Biochemist: The target is an ArpU family phage transcriptional regulator from Limosilactobacillus coleohominis.

Target sequence: MIYDNSKIKTAQVKLTSAVNTENIPNETLIHIIRGNSMDSKTIIRSLRGFFRIDYRSIYLRSGAWAKREIKNRRAESKQCLKCFLAIEQAVGGCTTDHQKLIEYRYLEQLQGNTVIKMLNISKSQYYVHEREALLEFGSQLKQVYPALFDAIMEQGY

Starting minibinder: MTKDEKFAKLMRIFRKKAEKLVAEYKKSKPEKKEKIKEKFRELADKFLKNSENDPLAFLLILRYGKEF

The two are predicted to dock like this:
């Protein structure tokens, strides 16, 4: 049933044929990825890219930081709020140490060296913990909002 | 046409129109920029509606929105 929670039923384009054909649209390749189990490196890269590129827009346009209801929201703003709430819930589902790392590094977007000092860990420990935190967050996000998780993996960050 | 093919068509239409609006926006005088932004918002709303609020369409809209 977990695999049936993917809202985007990727047309299972034959990967061998698709990989070797230069005229395949980017959107078709994105759909192929949606139907497959992802390796850890791909998940981590996609989540880092999502946080770097799109999270600030989602946060700001959600209006949630103002802590009041916004009337007559445009569809994009409503979607930003939905995504922001799902991200917040996914972070809250992580262990405390992973929550702190994600909040500092990805929600507040502090530099990695600053986060290392704030967490009082070694640089090598930070890289291990950062990867583990992103993987746990991804698992939580897939439970909370599977279609968003899949779209992040398919966006090609 | 399958659902994936319909979505791919919607994406192509959105990308082409969004790229034209970005180019127009970069060339425009300040007094015309707000009208171009509104055209993009209308395009984005239509893309979300036609794709049934697909999160991938949403992420593409955010990507192009940064240009305005």
């Amino acid at each position: 049933m977990i695999y049936d929670n993917s809202k985007i039923k990727t047309a299972q384009v034959k990967l061998t044929s698709a990989v070797n054909t230069e005229n395949i649209p980017n959107e078709t390749l994105i759909h192929i990825i949606r139907g497959n189990s992802m390796d850890s490196k791909t998940i981590i890269r996609s989540l880092r890219g999502f946080f770097r590129i799109d999270y600030r827009s989602i946060y700001l346009r959600s209006g949630a930081w103002a802590k009041r209801e916004i009337k007559n929201r445009r569809a994009e703003s409503k979607q930003c709020l939905k995504c922001f709430l799902a991200i917040e819930q996914a972070v809250g589902g992580c262990t405390t140490d992973h929550q702190k790392l994600i909040e500092y590094r990805y929600l507040e977007q502090l530099q990695g060296n600053t986060v290392i000092k704030m967490l009082n860990i070694s640089k090598s420990q930070y890289y291990v913990h950062e990867r583990e935190a992103l993987l746990e967050f991804g698992s939580q996000l897939k439970q909370v909002y599977p279609a968003l998780f899949d779209a992040i993996m398919e966006q090609g960050y | 046409m399958t659902k994936d093919e319909k979505f791919a068509k919607l994406m192509r239409i959105f990308r082409k129109k969004a790229e034209k609006l970005v180019a127009e926006y970069k060339k425009s005088k300040p007094e015309k920029k707000e009208k171009i932004k509104e055209k993009f918002r209308e395009l984005a709303d239509k893309f979300l509606k036609n794709s049934e609020n697909d999160p991938l369409a949403f992420l593409l809209i955010l990507r192009y929105g940064k240009e305005f």

Structural biologist: Every structure and outcome here is a computed prediction, with nothing measured at the bench.

Biochemist: What does L59F do in the binder's third helix?

Structural biologist: It ranks far lower, so the starting design remains the running best. L59 nestles against target F50, A151, I152 and Q155, whereas with phenylalanine the model cannot place the binder reliably. The rigid ring may be too bulky for this largely hydrophobic patch.

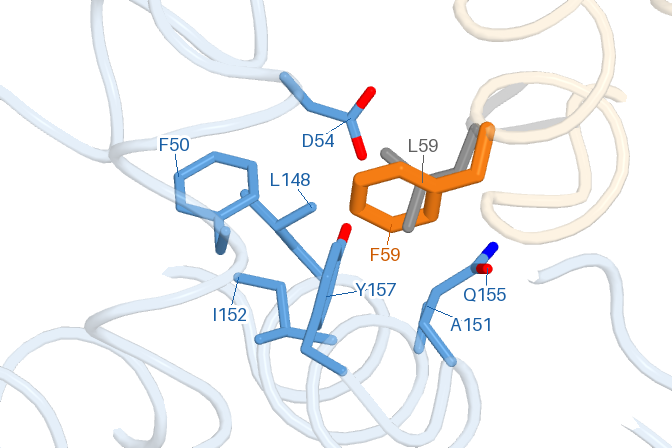
L59F near target F50, A151, I152 and Q155, with the old side chain gray, the new one orange and target residues blue. Throughout, dashed lines are the polar contacts of just the one model drawn; the discussion ignores those that don't recur across predictions.

Biochemist: And L48V, in the second helix?

Structural biologist: That design ranks far lower and is set aside. L48 rests against target A75 and E76, and with valine the predicted docking becomes uncertain. Valine is also hydrophobic, but it is shorter and branches next to the backbone, so it probably fills this space poorly.

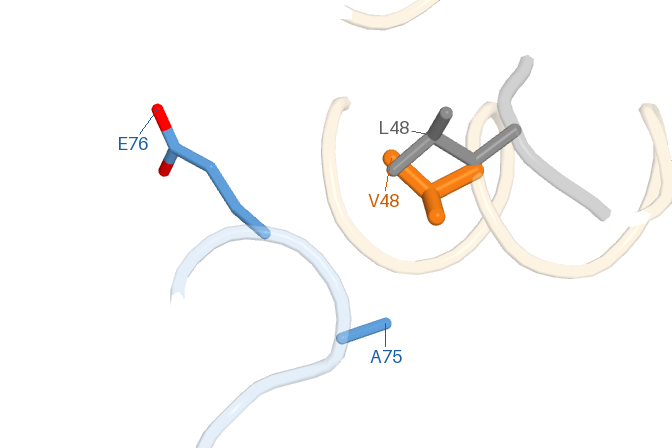
L48V beside target A75 and E76.

Biochemist: How does L56E fare, in the third helix?

Structural biologist: It ranks higher and becomes the running best. The leucine leans on target Q155, while the glutamate only grazes target A151 and E154. No new bond explains the gain, though a charged side chain may suit a position at the watery edge of the interface.

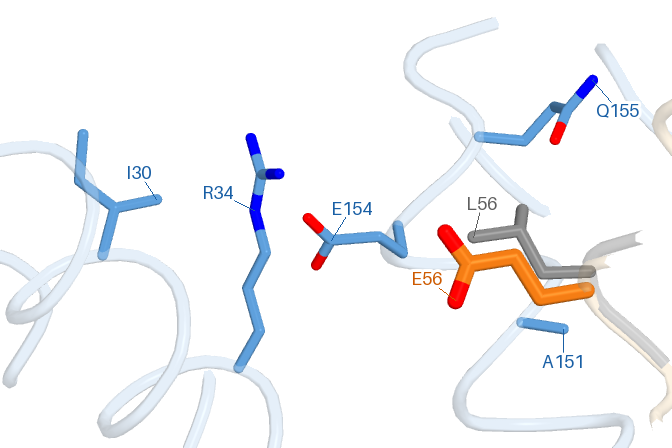
L56E with target A151, E154 and Q155.

Biochemist: With E56 in place, what happens with L59F?

Structural biologist: By the model, it is far less likely to bind, and leucine stays. L59 lies against target A151, I152 and Q155 in the running best, and the phenylalanine design again has no dependable placement.

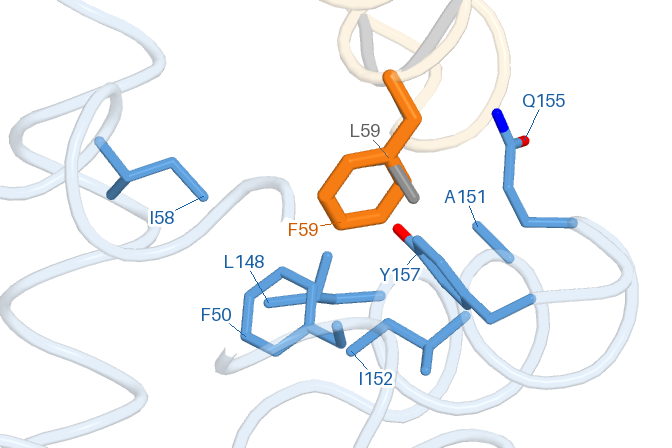
L59F overlaid on the earlier pose, near target A151, I152 and Q155.

Biochemist: What about F58L, on the same helix?

Structural biologist: This design ranks higher and takes over as the running best. The phenylalanine contacts target I58, Q79, C80 and C83; the leucine keeps Q79 and C80 and meets E76. Elsewhere, binder N53 gains a backbone hydrogen bond to target Q79, binder L59 reaches target D54, and binder L62 reaches target S57, while binder I61 leaves target E76. The smaller side chain may let the helix settle more comfortably.

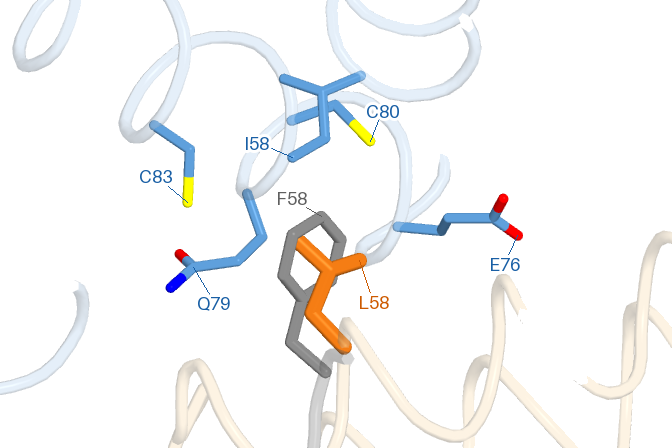
F58L among target I58, E76, Q79, C80 and C83.

Biochemist: How does K66Y, near the binder's C-terminus, compare?

Structural biologist: The model finds it more likely to bind, so Y66 joins E56 and L58 in the running best. The lysine hydrogen-bonds to the backbone of target I53 and forms a salt bridge with target D54. Tyrosine keeps the backbone bond, hydrogen-bonds to target D54 and S57, and lies against S57. Binder L62 also gains contact with D54. A ring tipped with a hydroxyl offers both packing and polar bonding, which plausibly outweighs the lost charge pair.

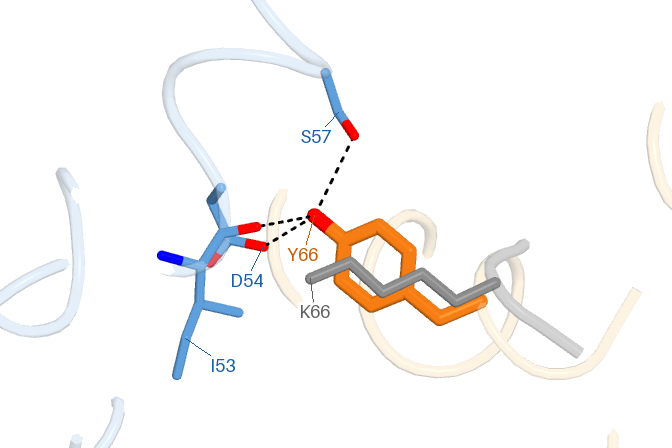
K66Y beside target I53, D54 and S57.

Biochemist: And L59F on this background?

Structural biologist: It ranks far lower and is dropped. L59 now fits against target D54, A151, I152 and Q155, and phenylalanine once more leaves the complex uncertain. The same result on different backgrounds suggests a size or shape limit at the site itself.

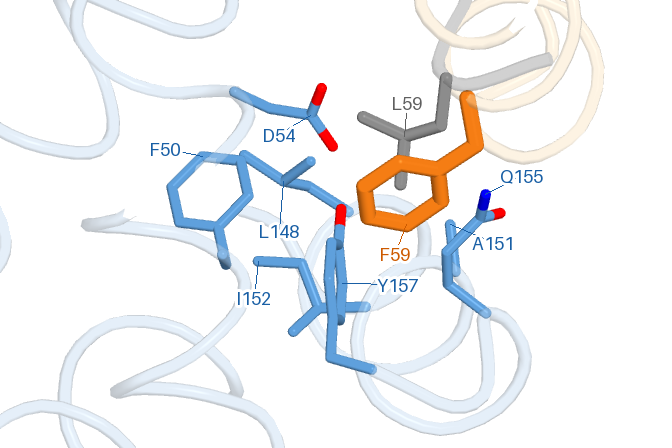
L59F overlaid on the earlier pose, near target D54, A151, I152 and Q155.

Biochemist: What comes of R41K, in the second helix?

Structural biologist: The design is far less likely to bind, by the model, so arginine stays. R41 lies against target R74, but lysine makes no lasting contact. Binder E38 and D45 also lose their salt bridges to R74, and binder L48 parts from target A75. Arginine's flat guanidinium group may help organize this area in a way that charge alone cannot.

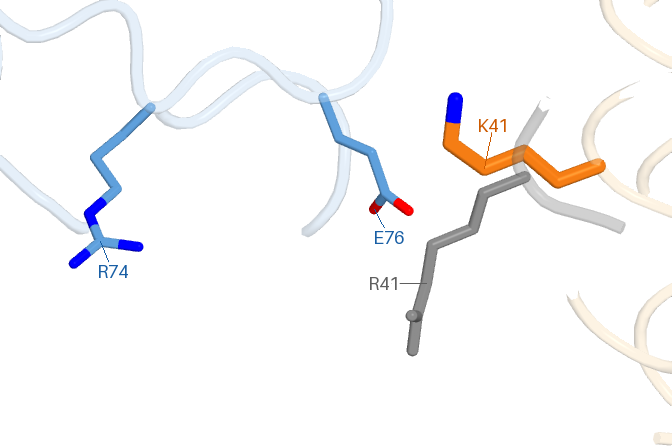
R41K near target R74 and E76.

Biochemist: Where does Y66L land?

Structural biologist: It ranks far below the running best, which keeps its tyrosine. Leucine's side chain cannot make the hydrogen bonds that Y66 offers target I53, D54 and S57, and no trustworthy docking emerges. Since lysine also supports a predicted complex, this position seems to need a long side chain with a polar tip.

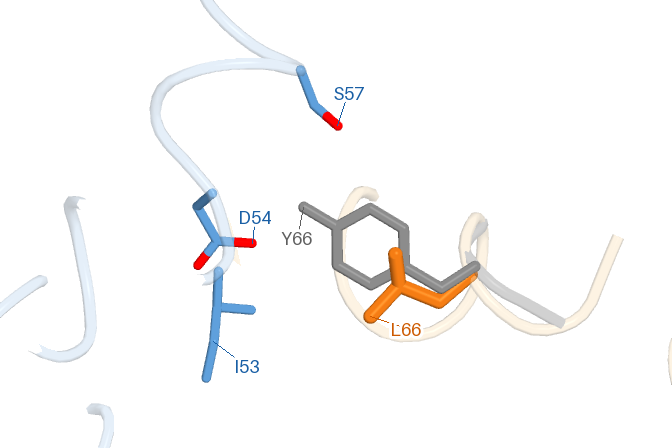
Y66L overlaid on the earlier pose, beside target I53, D54 and S57.

Biochemist: What does L62F do, one helical turn earlier?

Structural biologist: It ranks about level, and the running best is unchanged. L62 touches target D54, I58 and R61; phenylalanine keeps these and adds target S57 and C80. There appears to be room for a ring here, but wider contact brings no predicted advantage.

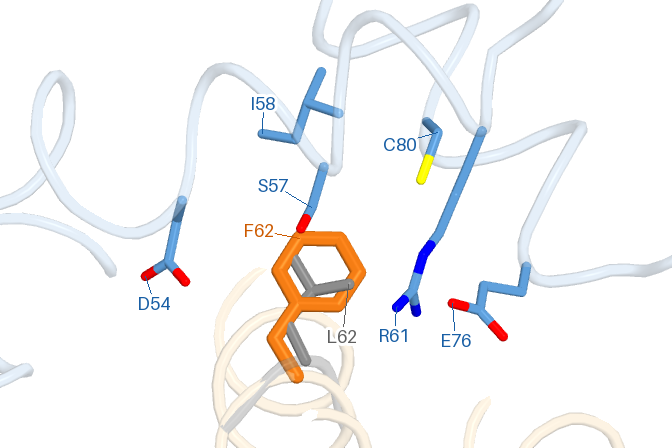
L62F among target D54, S57, I58, R61 and C80.

Biochemist: And E19D, in the first helix?

Structural biologist: The ranking is essentially unchanged, and E19 stays. Neither side chain has a persistent contact with the target, so shortening it while keeping the charge probably matters little.

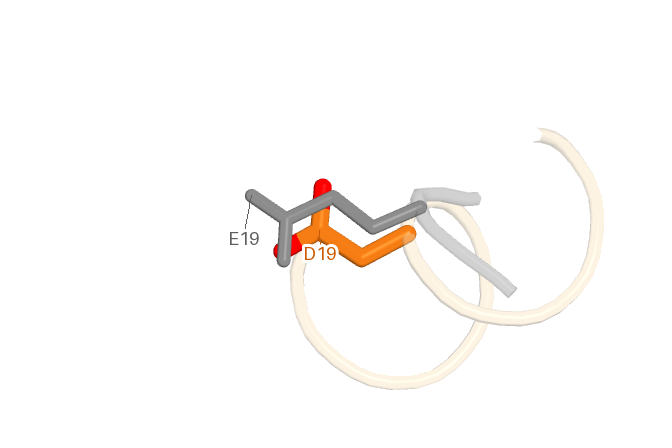
E19D, with no target residue close enough to be drawn.

Biochemist: How does R63K fare, in the third helix?

Structural biologist: It ranks far lower and is not kept. R63 only brushes target D54, Q155 and Y157, yet with lysine the model cannot settle on a binding arrangement. Such light contacts do not explain so large a drop.

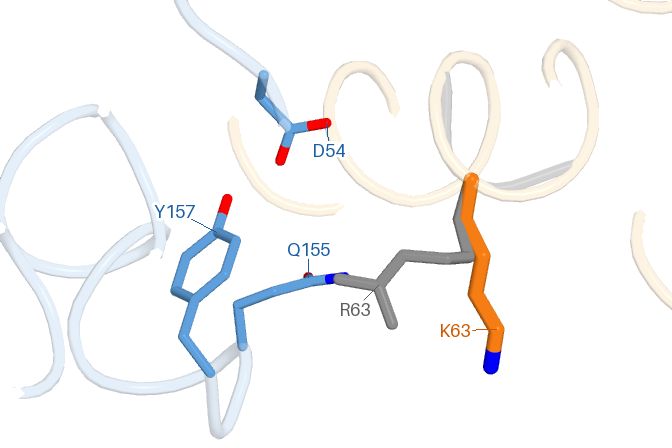
R63K overlaid on the earlier pose, near target D54, Q155 and Y157.

Biochemist: What about D45R, in the second helix?

Structural biologist: By the model, that design is far less likely to bind, so aspartate stays. D45 sits against target R74, forms a salt bridge with it, and hydrogen-bonds to the backbone of target A75 and E76. With arginine, the docking is unreliable. It puts positive charge beside R74 and cannot accept hydrogen bonds as a carboxylate does, either of which could contribute.

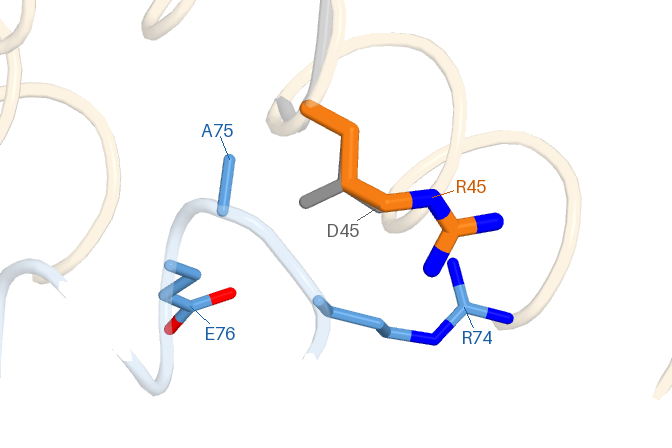
D45R overlaid on the earlier pose, beside target R74, A75 and E76.

Biochemist: And N53L, in the loop before the third helix?

Structural biologist: It ranks about the same and is not carried forward. The hydrogen bond to target Q79 survives, as it can when the binder's backbone supplies it. The new leucine and binder K49 both gain contact with target A75, while binder R41 loses contact with target R74 and binder D45 loses its salt bridge there. These gains and losses may cancel.

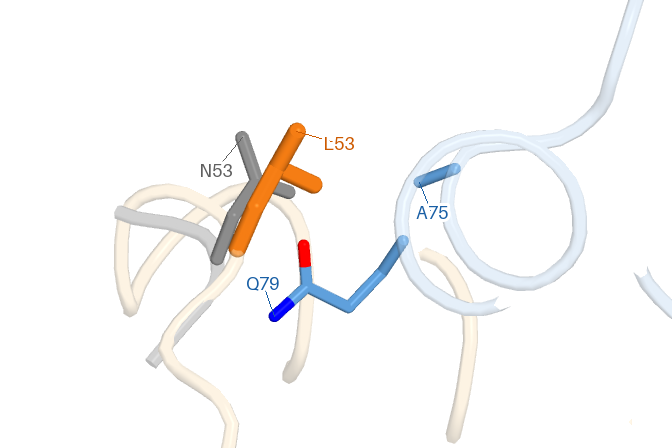
N53L beside target A75 and Q79.

Biochemist: What happens with L48E?

Structural biologist: It ranks lower, and the running best keeps leucine. Glutamate gives up the fit against target A75 and E76 and merely skims target S77 and Q79. Binder E38 and D45 lose their salt bridges to target R74, and binder R41 loses contact with it too. Taken with the valine result, this suggests the site favors both leucine's reach and its nonpolar character.

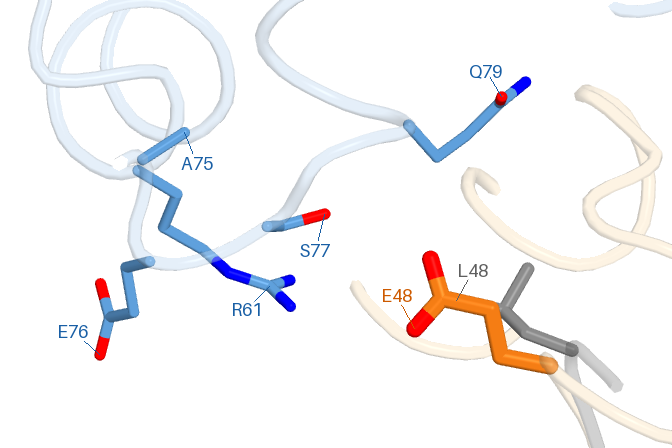
L48E near target A75, E76, S77 and Q79.

Biochemist: How does L62I compare?

Structural biologist: The model rates it less likely to bind, so L62 stays. Isoleucine retains contact with target I58 but loses target D54 and R61. Leucine and phenylalanine both branch farther from the backbone and both reach those residues, so shape probably matters more here than volume.

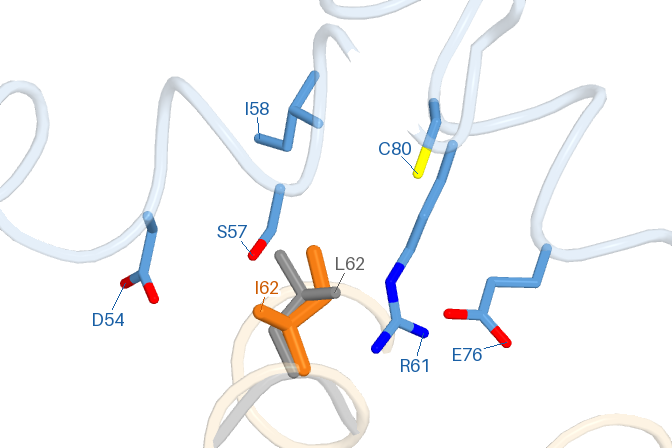
L62I near target D54, I58 and R61.

Biochemist: What does R63E do?

Structural biologist: It ranks far lower and is discarded. R63 makes only glancing contact with target D54, Q155 and Y157, but glutamate leaves the binder without a reliable placement. Repulsion from D54 is conceivable, yet lysine keeps the positive charge and also falls far. Something particular to arginine seems to matter, and the contacts do not reveal what.

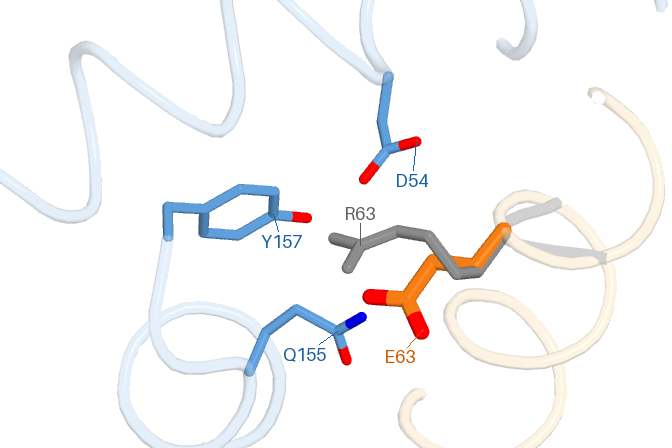
R63E overlaid on the earlier pose, near target D54, Q155 and Y157.

Biochemist: And E38R, in the second helix?

Structural biologist: The design ranks about even with the running best, which keeps E38. The salt bridge to target R74 disappears, the new arginine finds no stable partner on the target, and binder R41 ends up near R74's like charge. That salt bridge appears dispensable, perhaps because binder D45 still engages R74.

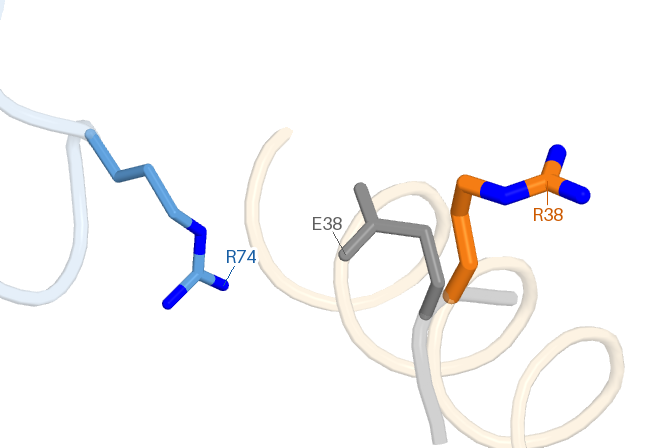
E38R near target R74.

Biochemist: What about E42Q, on the same helix?

Structural biologist: The ranking holds about steady, and E42 stays. Glutamate and glutamine each make only faint contact with target R74, so the charge here seems to contribute little.

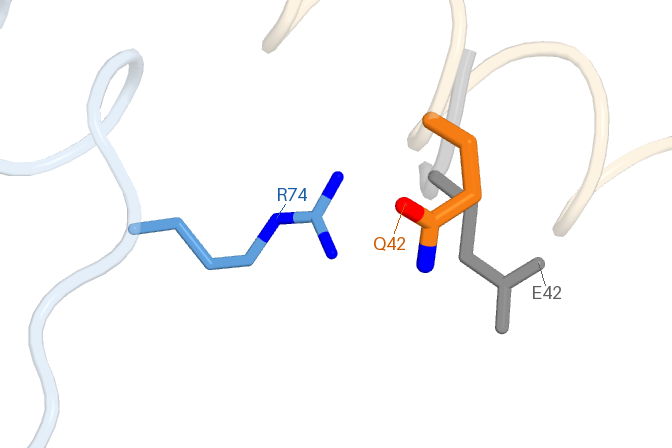
E42Q near target R74.

Biochemist: Which design is best overall?

Structural biologist: The one carrying L56E, F58L and K66Y. It ranks far higher than the start, and its interface is predicted with confidence.

Final sequence: MTKDEKFAKLMRIFRKKAEKLVAEYKKSKPEKKEKIKEKFRELADKFLKNSENDPEALLLILRYGYEF

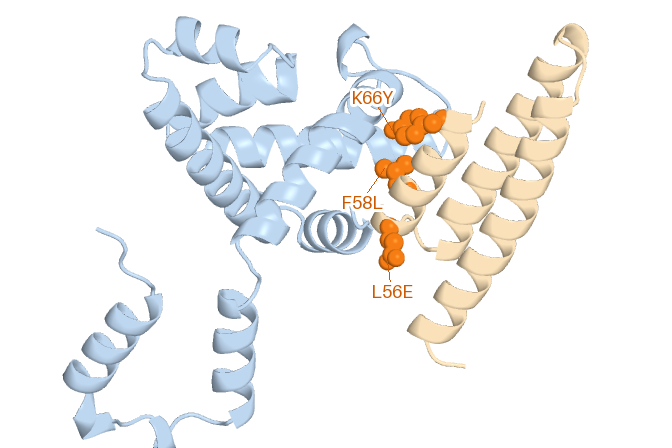
The whole final complex, with the target pale blue, the binder pale orange and the side chains that differ from the start as orange spheres.

Biochemist: So what does this target want from a binder?

Structural biologist: The predictions favor a third helix with well-fitted nonpolar side chains. Binder P55 meets target Y145, A147 and L148, binder L58 meets target Q79 and C80, and binder L59 meets target D54, A151, I152 and Q155. Leucine is preferred to phenylalanine at both 58 and 59. Binder position 62, against target D54, I58 and R61, accepts leucine or phenylalanine but does worse with isoleucine. Around that core, the model favors glutamate over leucine at binder 56, arginine at 63, and tyrosine at 66, where it hydrogen-bonds to target I53, D54 and S57.

On the second helix, the predictions favor binder R41 and D45 beside target R74, and binder L48 against target A75 and E76. Binder positions 19, 38, 42 and 53 tolerate the edits tried. The edits to avoid most, by the model, are phenylalanine at 59, valine at 48, leucine at 66, charge reversal at 45 or 63, and even the conservative-looking swap of arginine for lysine at 41 or 63.